# Design review: a minibinder for a Gemmatimonadota DinB-like protein

The starting design is a 68-residue minibinder with three helices. It sits against a helical stretch and the following loop of its target, a DinB-like domain-containing protein from Gemmatimonadota.

Target sequence: MKTLLEPADLESALERIARIRPDTPRRWGRMTPHGMVCHLTDAFLGCLGDRPIPDHSTLLGRTAMRFVAATVPMPWPRGVATVAEADQEKSGTQPGDFAEDVQKLREVTEAFVSRLDPETMRHPIFGRMSRAQWGRWGYRHIDHHARQFGL

Starting design: SEYKEIFEGMFGDFKNATDDEKRQVVRQLERIHAAYKAASGPDDEDNQMFIKVLLVLIAAIEAVLASQ

This is the structural model for those sequences.
Amino acid sequence: MKTLLEPADLESALERIARIRPDTPRRWGRMTPHGMVCHLTDAFLGCLGDRPIPDHSTLLGRTAMRFVAATVPMPWPRGVATVAEADQEKSGTQPGDFAEDVQKLREVTEAFVSRLDPETMRHPIFGRMSRAQWGRWGYRHIDHHARQFGL
Amino acid sequence: SEYKEIFEGMFGDFKNATDDEKRQVVRQLERIHAAYKAASGPDDEDNQMFIKVLLVLIAAIEAVLASQ
């Protein structure tokens, strides 16, 4: 199973997402290419604690949905990011220069891996996760949006 | 094995939940399952796999409830 904790998987995920262009067509949802870049950056910053995100976790989130998101060996279904897409419209990260924002996403993703600490990190939906679950979640989140844009 | 890891991952937070809380999770999963089944075409392989996973999770939780 792929994980950001493996250097080859991290490189592959970042190379896929780096192919994004301002005019890349999406396959589903309402997110723009630039919006997706900012969304992924905000998600990783939120998990690191660098961007405040309210705790929305419930028993469903901390059990069944966490298990699906970070353990079941399948791509995420469409529609799982509906709340995240709405949050992008209210995002703290404002779109700036597209190329710089793509580079920022790379840097933040690398920081997520290097600073990963299961003792302090909390997912706003899934709550506490193990190091292995965080690595799988991180890869799958990038993969999901890469698929959203055909990357 | 892989099946044991799957159940342990799911049941960690679950073992401290009441039966009513577990039944609420089943109802929530049933609503999600119904929504995805209604909205997903047969060619959406990712959503079709998710639909099957939801049924397995529902059945597993119901088996836990029945064993109590």

All structures and all gains or losses in binding are computed predictions, unconfirmed by experiment.

On the target helix, binder Phe14, Ala17, Val25, Gln28 and Leu29 cover Leu59, Leu60, Thr63 and Ala64, while binder Met10 and Leu57 meet Phe67. The binder's third helix lays Asp46, Asn47, Met49, Phe50 and Val53 along the target from Val68 to Pro77. Target Arg78 forms backbone hydrogen bonds with binder Tyr36 and Asn47, and a salt bridge with binder Asp44.

Each round mutates the incumbent, the best binder so far, and is judged against it.

## Round 1: alanine in place of Leu29, lysine in place of Tyr36, glycine in place of Asp44

The variant ranks far lower and cannot be placed reliably on the target. The mutations remove side chains that held target Leu60, Ala64, Pro77 and Arg78, so both ends of the interface may weaken at once.

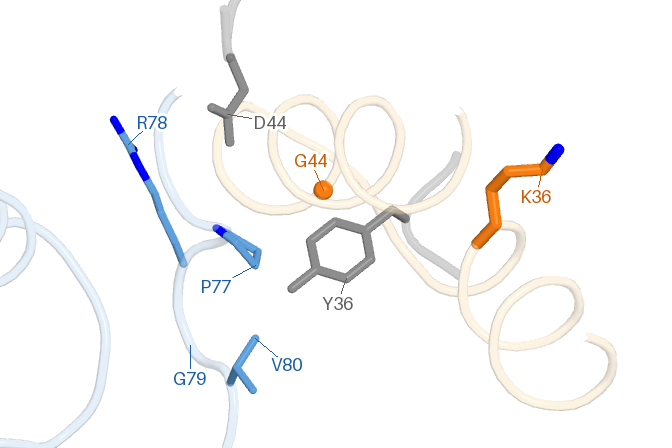
Lysine in place of Tyr36 and glycine in place of Asp44 near target Pro77 to Val80, with old side chains gray, new ones orange and target residues blue. Throughout, dashed lines are the polar contacts of just the one model drawn; the text goes by what most predictions agree on, which may be fewer bonds.

## Round 2: leucine in place of Ile32, alanine in place of Asn47, tyrosine in place of Leu54

Predicted affinity falls sharply. Alanine gives up Asn47's hold on target Pro77 and the Arg78 backbone, and the salt bridge to Arg78 also goes. Binder Leu32 and Tyr54 only graze the target helix, and Phe50's added loop contacts apparently do not compensate.

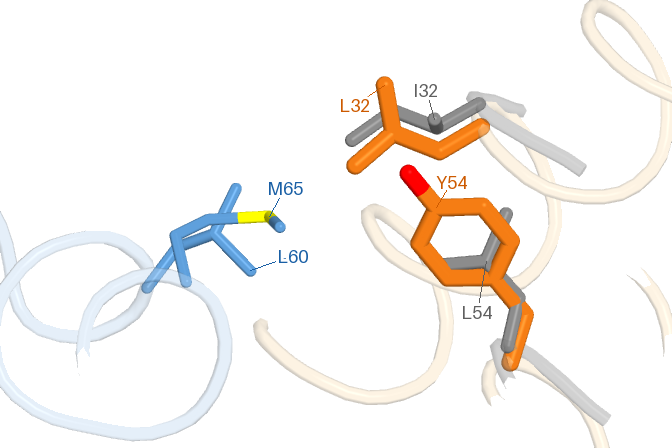
Leucine in place of Ile32 and tyrosine in place of Leu54, with target Leu60 and Met65.

## Round 3: methionine in place of Leu29, tyrosine in place of Phe50, lysine in place of Val53

This combination ranks far worse, and its pose is uncertain. All three original side chains lie on nonpolar target surface, Phe50 against Val68 and Pro77. Altered shape or added polarity may spoil that fit.

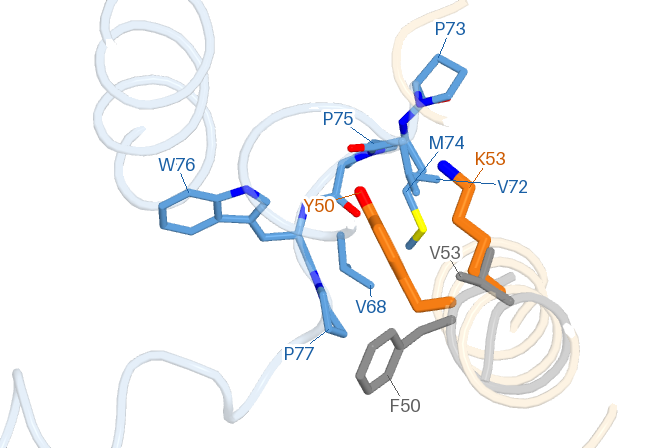
Tyrosine in place of Phe50 and lysine in place of Val53, laid onto the incumbent's pose beside target Val68 and Val72 to Pro77.

## Round 4: leucine in place of Ile6, glutamate in place of Arg31, leucine in place of Ile51

The design ranks lower. None of the replaced residues has a lasting target contact. Leu6, in the first helix, now reaches target Thr71 and Gln133, but binder Asp44 and Asn47 lose their polar links to target Arg78, suggesting a shifted pose.

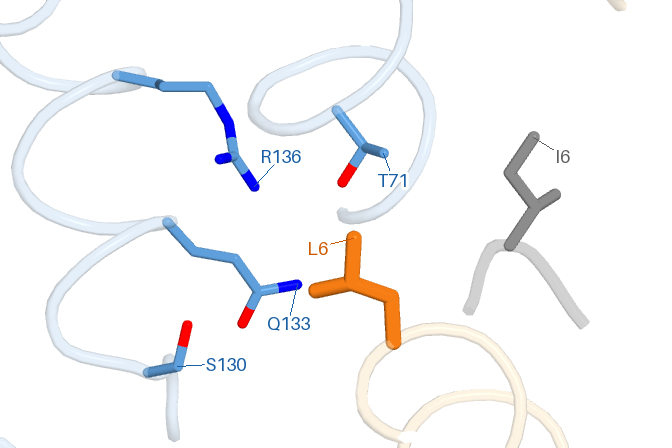
Leucine in place of Ile6 near target Thr71 and Gln133, with the old binder laid onto the new pose.

## Round 5: methionine in place of Leu29, proline in place of Asn47, methionine in place of Phe50

Predicted affinity falls steeply, and no dependable pose emerges. Proline cannot reproduce asparagine's hydrogen bond to target Arg78, and flexible methionines may fit less snugly than the leucine and phenylalanine they replace.

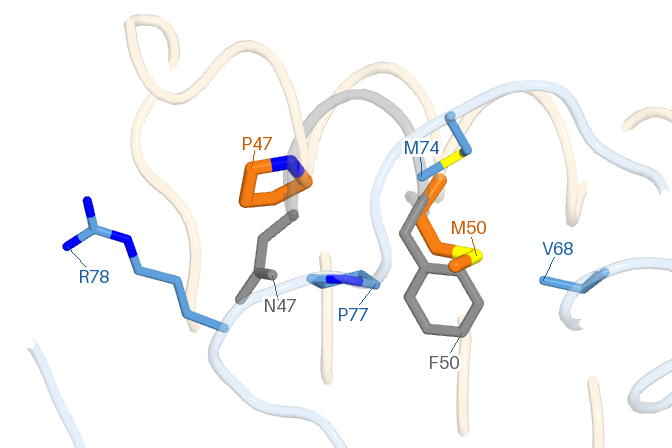
Methionine in place of Phe50 and proline in place of Asn47, with target Val68, Met74, Pro77 and Arg78.

## Round 6: glycine in place of Ala17, glycine in place of Met49, leucine in place of Phe50

These smaller residues rank far worse. The glycines scarcely reach target Leu59 and Met74, and binder Leu50 trades target Val68 for Met74. Binder Asp44 and Asn47 again lose their bonds to target Arg78, perhaps because the third helix is less well seated.

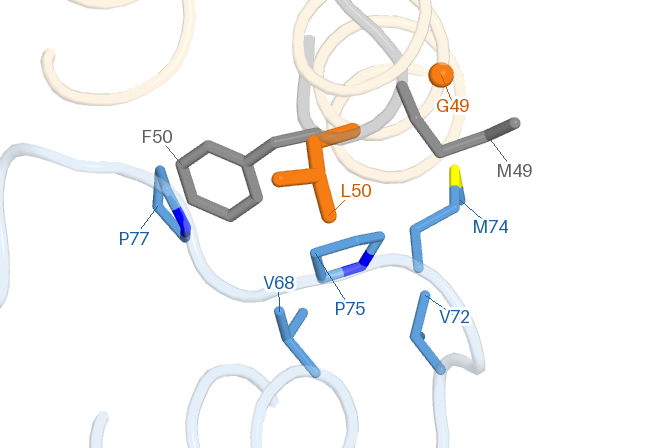
Leucine in place of Phe50 and glycine in place of Met49, near target Val68, Met74 and Pro77.

## Round 7: valine in place of Ile6, glutamine in place of Met10, alanine in place of Asp13

The ranking is about level, and the incumbent stays. In the first helix, Gln10 still lies against target Phe67, now joined by Val6, and hydrogen-bonds to target Gln133. Binder Asp13 has only glancing contacts to lose.

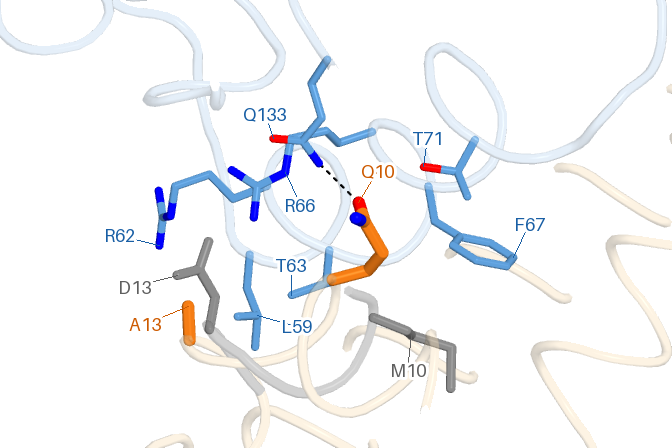
Glutamine in place of Met10 and alanine in place of Asp13, near target Leu59, Phe67 and Gln133.

## Round 8: glutamate in place of Gln28, alanine in place of Arg31, tryptophan in place of Tyr36

Predicted affinity rises, and all three second-helix mutations are kept. Trp36 retains the hydrogen bond to the target's Arg78 backbone while its packing moves from Pro77 to Gly79 and Val80. Binder Glu28 stays on target Leu60, and position 31 remains off the interface. The larger ring could help, as could a more negative binder facing an arginine-rich site, but the round does not separate them.

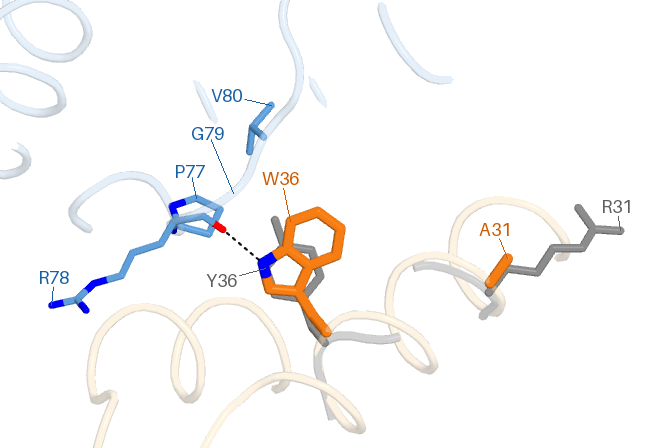
Tryptophan in place of Tyr36 and alanine in place of Arg31, with target Pro77 to Val80.

## Round 9: asparagine in place of Phe14

This single mutation ranks far higher and is carried forward. Like phenylalanine, the loop asparagine rests on target Leu59 and Thr63, but its neighbours rearrange. Binder Asp13 switches its salt bridge from target Arg62 to Arg66, and Met10 gains target Ala64, while binder Phe11 and Ala17 release target Phe67 and Leu59. The smaller polar residue may let the loop settle more favorably against the target helix.

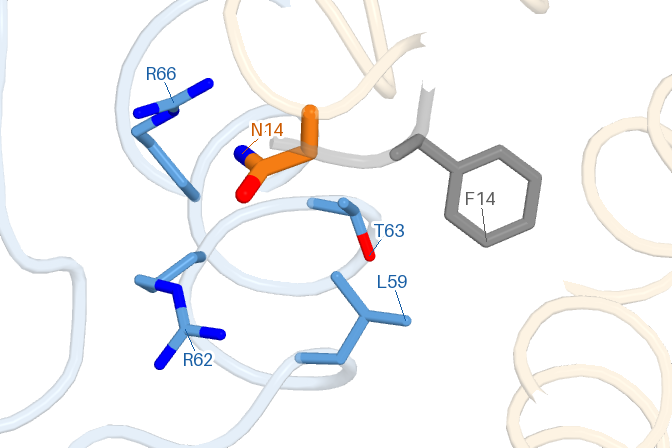
Asparagine in place of Phe14, with target Leu59, Arg62, Thr63 and Arg66.

## Round 10: leucine in place of Glu2, arginine in place of Ala35, proline in place of Asp46

The variant ranks better and becomes the incumbent. Positions 2 and 35 have no lasting target contact before or after, and Pro46 keeps the contact with target Pro75. Binder Ile6 gains packing against target Phe67, as does Asp44 against target Arg78. Proline may steady the start of the third helix, though its contribution is not isolated.

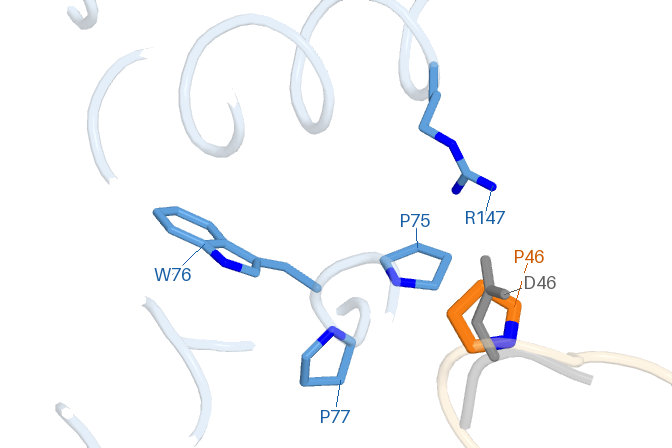
Proline in place of Asp46, near target Pro75, Trp76 and Pro77.

## Round 11: lysine in place of Glu21

Predicted affinity hardly moves, so Glu21 stays. Either residue at this second-helix position leans on target Leu59, suggesting that the carbon stem matters more than the charge.

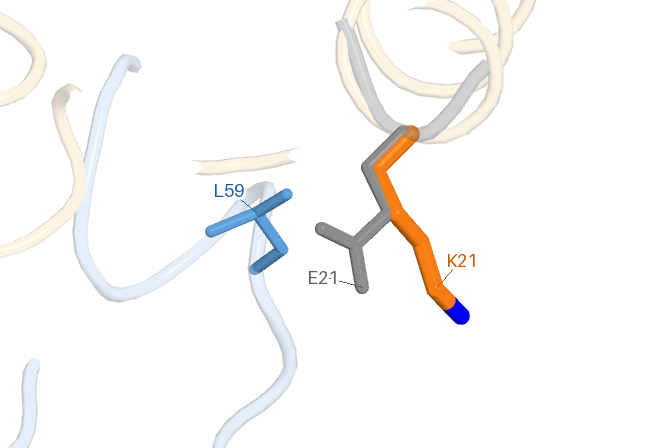
Lysine in place of Glu21, beside target Leu59.

## Round 12: tyrosine in place of Trp36

The reversion ranks about the same, and Trp36 is retained. Tyrosine exchanges packing on target Gly79 and Val80 for hydrogen bonds to their backbone, and keeps the bond to Arg78. Either ring serves here, which cautions against crediting round 8 to tryptophan alone.

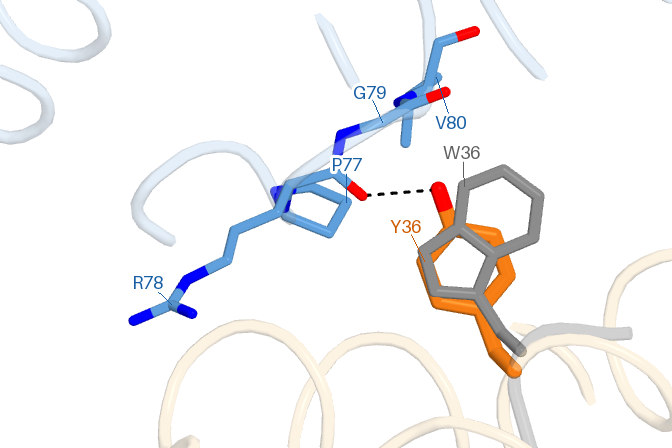
Tyrosine in place of Trp36, with target Pro77 to Val80.

## Round 13: threonine in place of Asn14, arginine in place of Glu21, phenylalanine in place of Asn47

Together these rank worse. Thr14 only brushes target Leu59 and Thr63, and Arg21 brings a like charge near target Arg62. Phe47 cannot make the hydrogen bond to target Arg78, and binder Trp36 loses its own. Any of these could contribute.

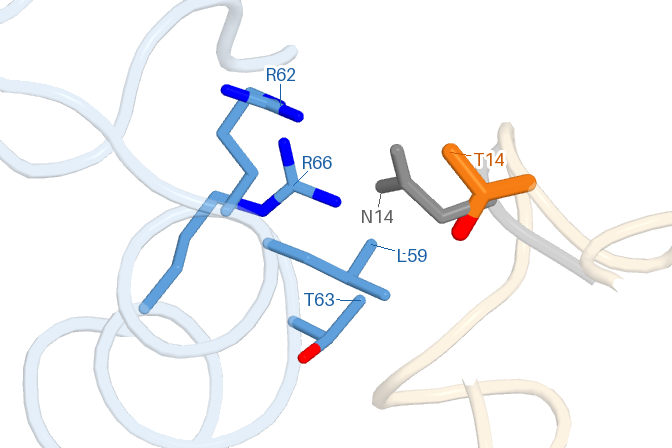
Threonine in place of Asn14, with target Leu59, Arg62, Thr63 and Arg66.

## Round 14: valine in place of Ile32, asparagine in place of Asp44, lysine in place of Val53

The result is roughly a tie, leaving the incumbent in place. Val32 draws back from target Leu60, Asn44 touches target Arg78 without a salt bridge, and binder Trp36 loses its hydrogen bond. New packing on target Thr63, Pro75 and Arg78 may offset this. Lys53 still covers target Val72 and Met74, so it is unlikely to explain round 3 by itself.

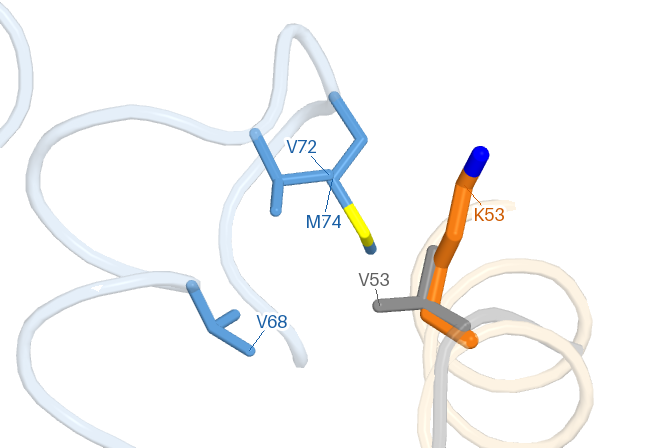
Lysine in place of Val53, with target Val68, Val72 and Met74.

## Round 15: tyrosine in place of Phe11

Predicted affinity is essentially unchanged, and Phe11 stays. Both rings reach from the first helix to target Thr63, and the hydroxyl finds no evident partner.

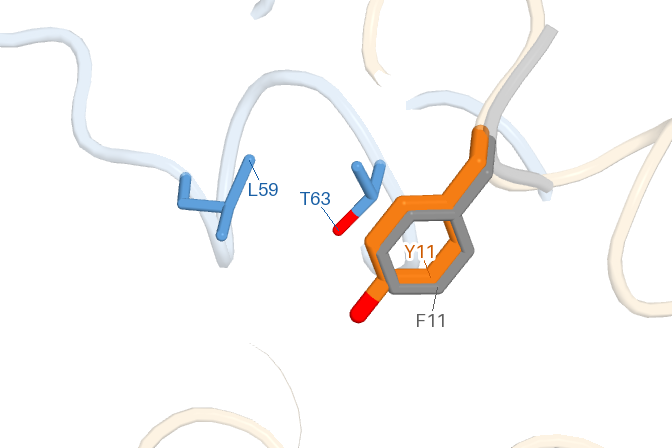
Tyrosine in place of Phe11, with target Leu59 and Thr63.

## Round 16: glutamine in place of both Met10 and Phe11, asparagine in place of Glu21

This design ranks lower. Positions 10 and 11 leave target Thr63, Ala64 and Phe67 for the region around Ser130, while Asn21 stays on target Leu59. Since Gln10 is tolerated in round 7, the cost may come from losing Phe11 or both hydrophobic side chains together.

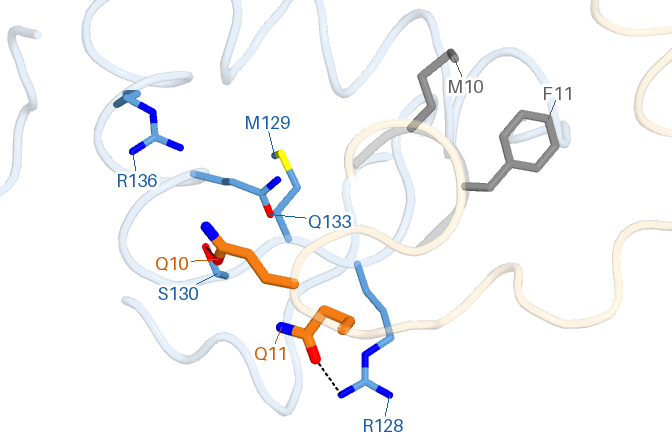
Glutamine in place of Met10 and Phe11 near target Arg128 to Ser130, with the old binder laid onto the new pose.

## Round 17: phenylalanine in place of Leu29

Predicted affinity falls. The ring keeps target Leu60 and Ala64 and adds Met65, but binder Ile6, Ile32 and Leu57 lose their respective contacts with target Phe67, Leu60 and Ala64. Extra bulk on the second helix probably props the surrounding interface open.

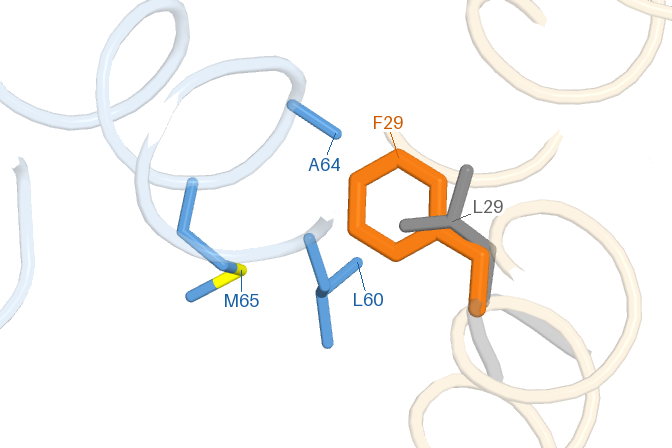
Phenylalanine in place of Leu29, with target Leu60, Ala64 and Met65.

## The final design

The best design is the incumbent from round 10, carrying the mutations of rounds 8, 9 and 10. It ranks far higher than the start, and its modelled interface is confident.

Final sequence: SLYKEIFEGMFGDNKNATDDEKRQVVRELEAIHARWKAASGPDDEPNQMFIKVLLVLIAAIEAVLASQ

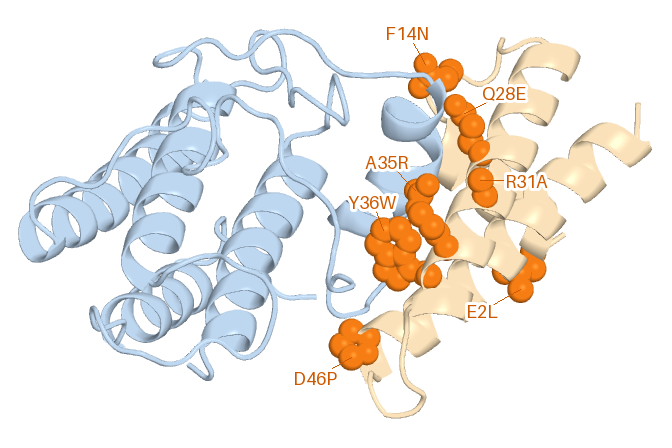
The final complex, with the target pale blue, the binder pale orange and side chains that differ from the start as orange spheres.

## What this target wants from a binder

Along the target helix, the predictions favor hydrophobic cover of Leu59, Leu60, Ala64 and Phe67, supplied by binder Ile6, Met10, Val25, Leu29, Ile32 and Leu57. Leucine is the best residue tried at position 29, where phenylalanine alone lowers the rank. Beside target Thr63, they favor an aromatic ring at binder position 11 and asparagine over phenylalanine at 14, the clearest single gain.

Along the target loop, they favor binder Phe50 against target Val68 and Pro77, Asn47 bonded to the target's Arg78 backbone, and tryptophan or tyrosine at binder position 36. Every variant that replaces Phe50 or loses the Asn47 bond ranks lower, although each carries several mutations. Glu28 and Pro46 are worth keeping with the mutations that accompany them.

Binder positions 21 and 53 accept lysine, and the Asp44 salt bridge appears dispensable in at least one setting. The predictions discourage resizing Leu29, stripping side chains from the third helix's contact face, and making positions 10 and 11 polar together.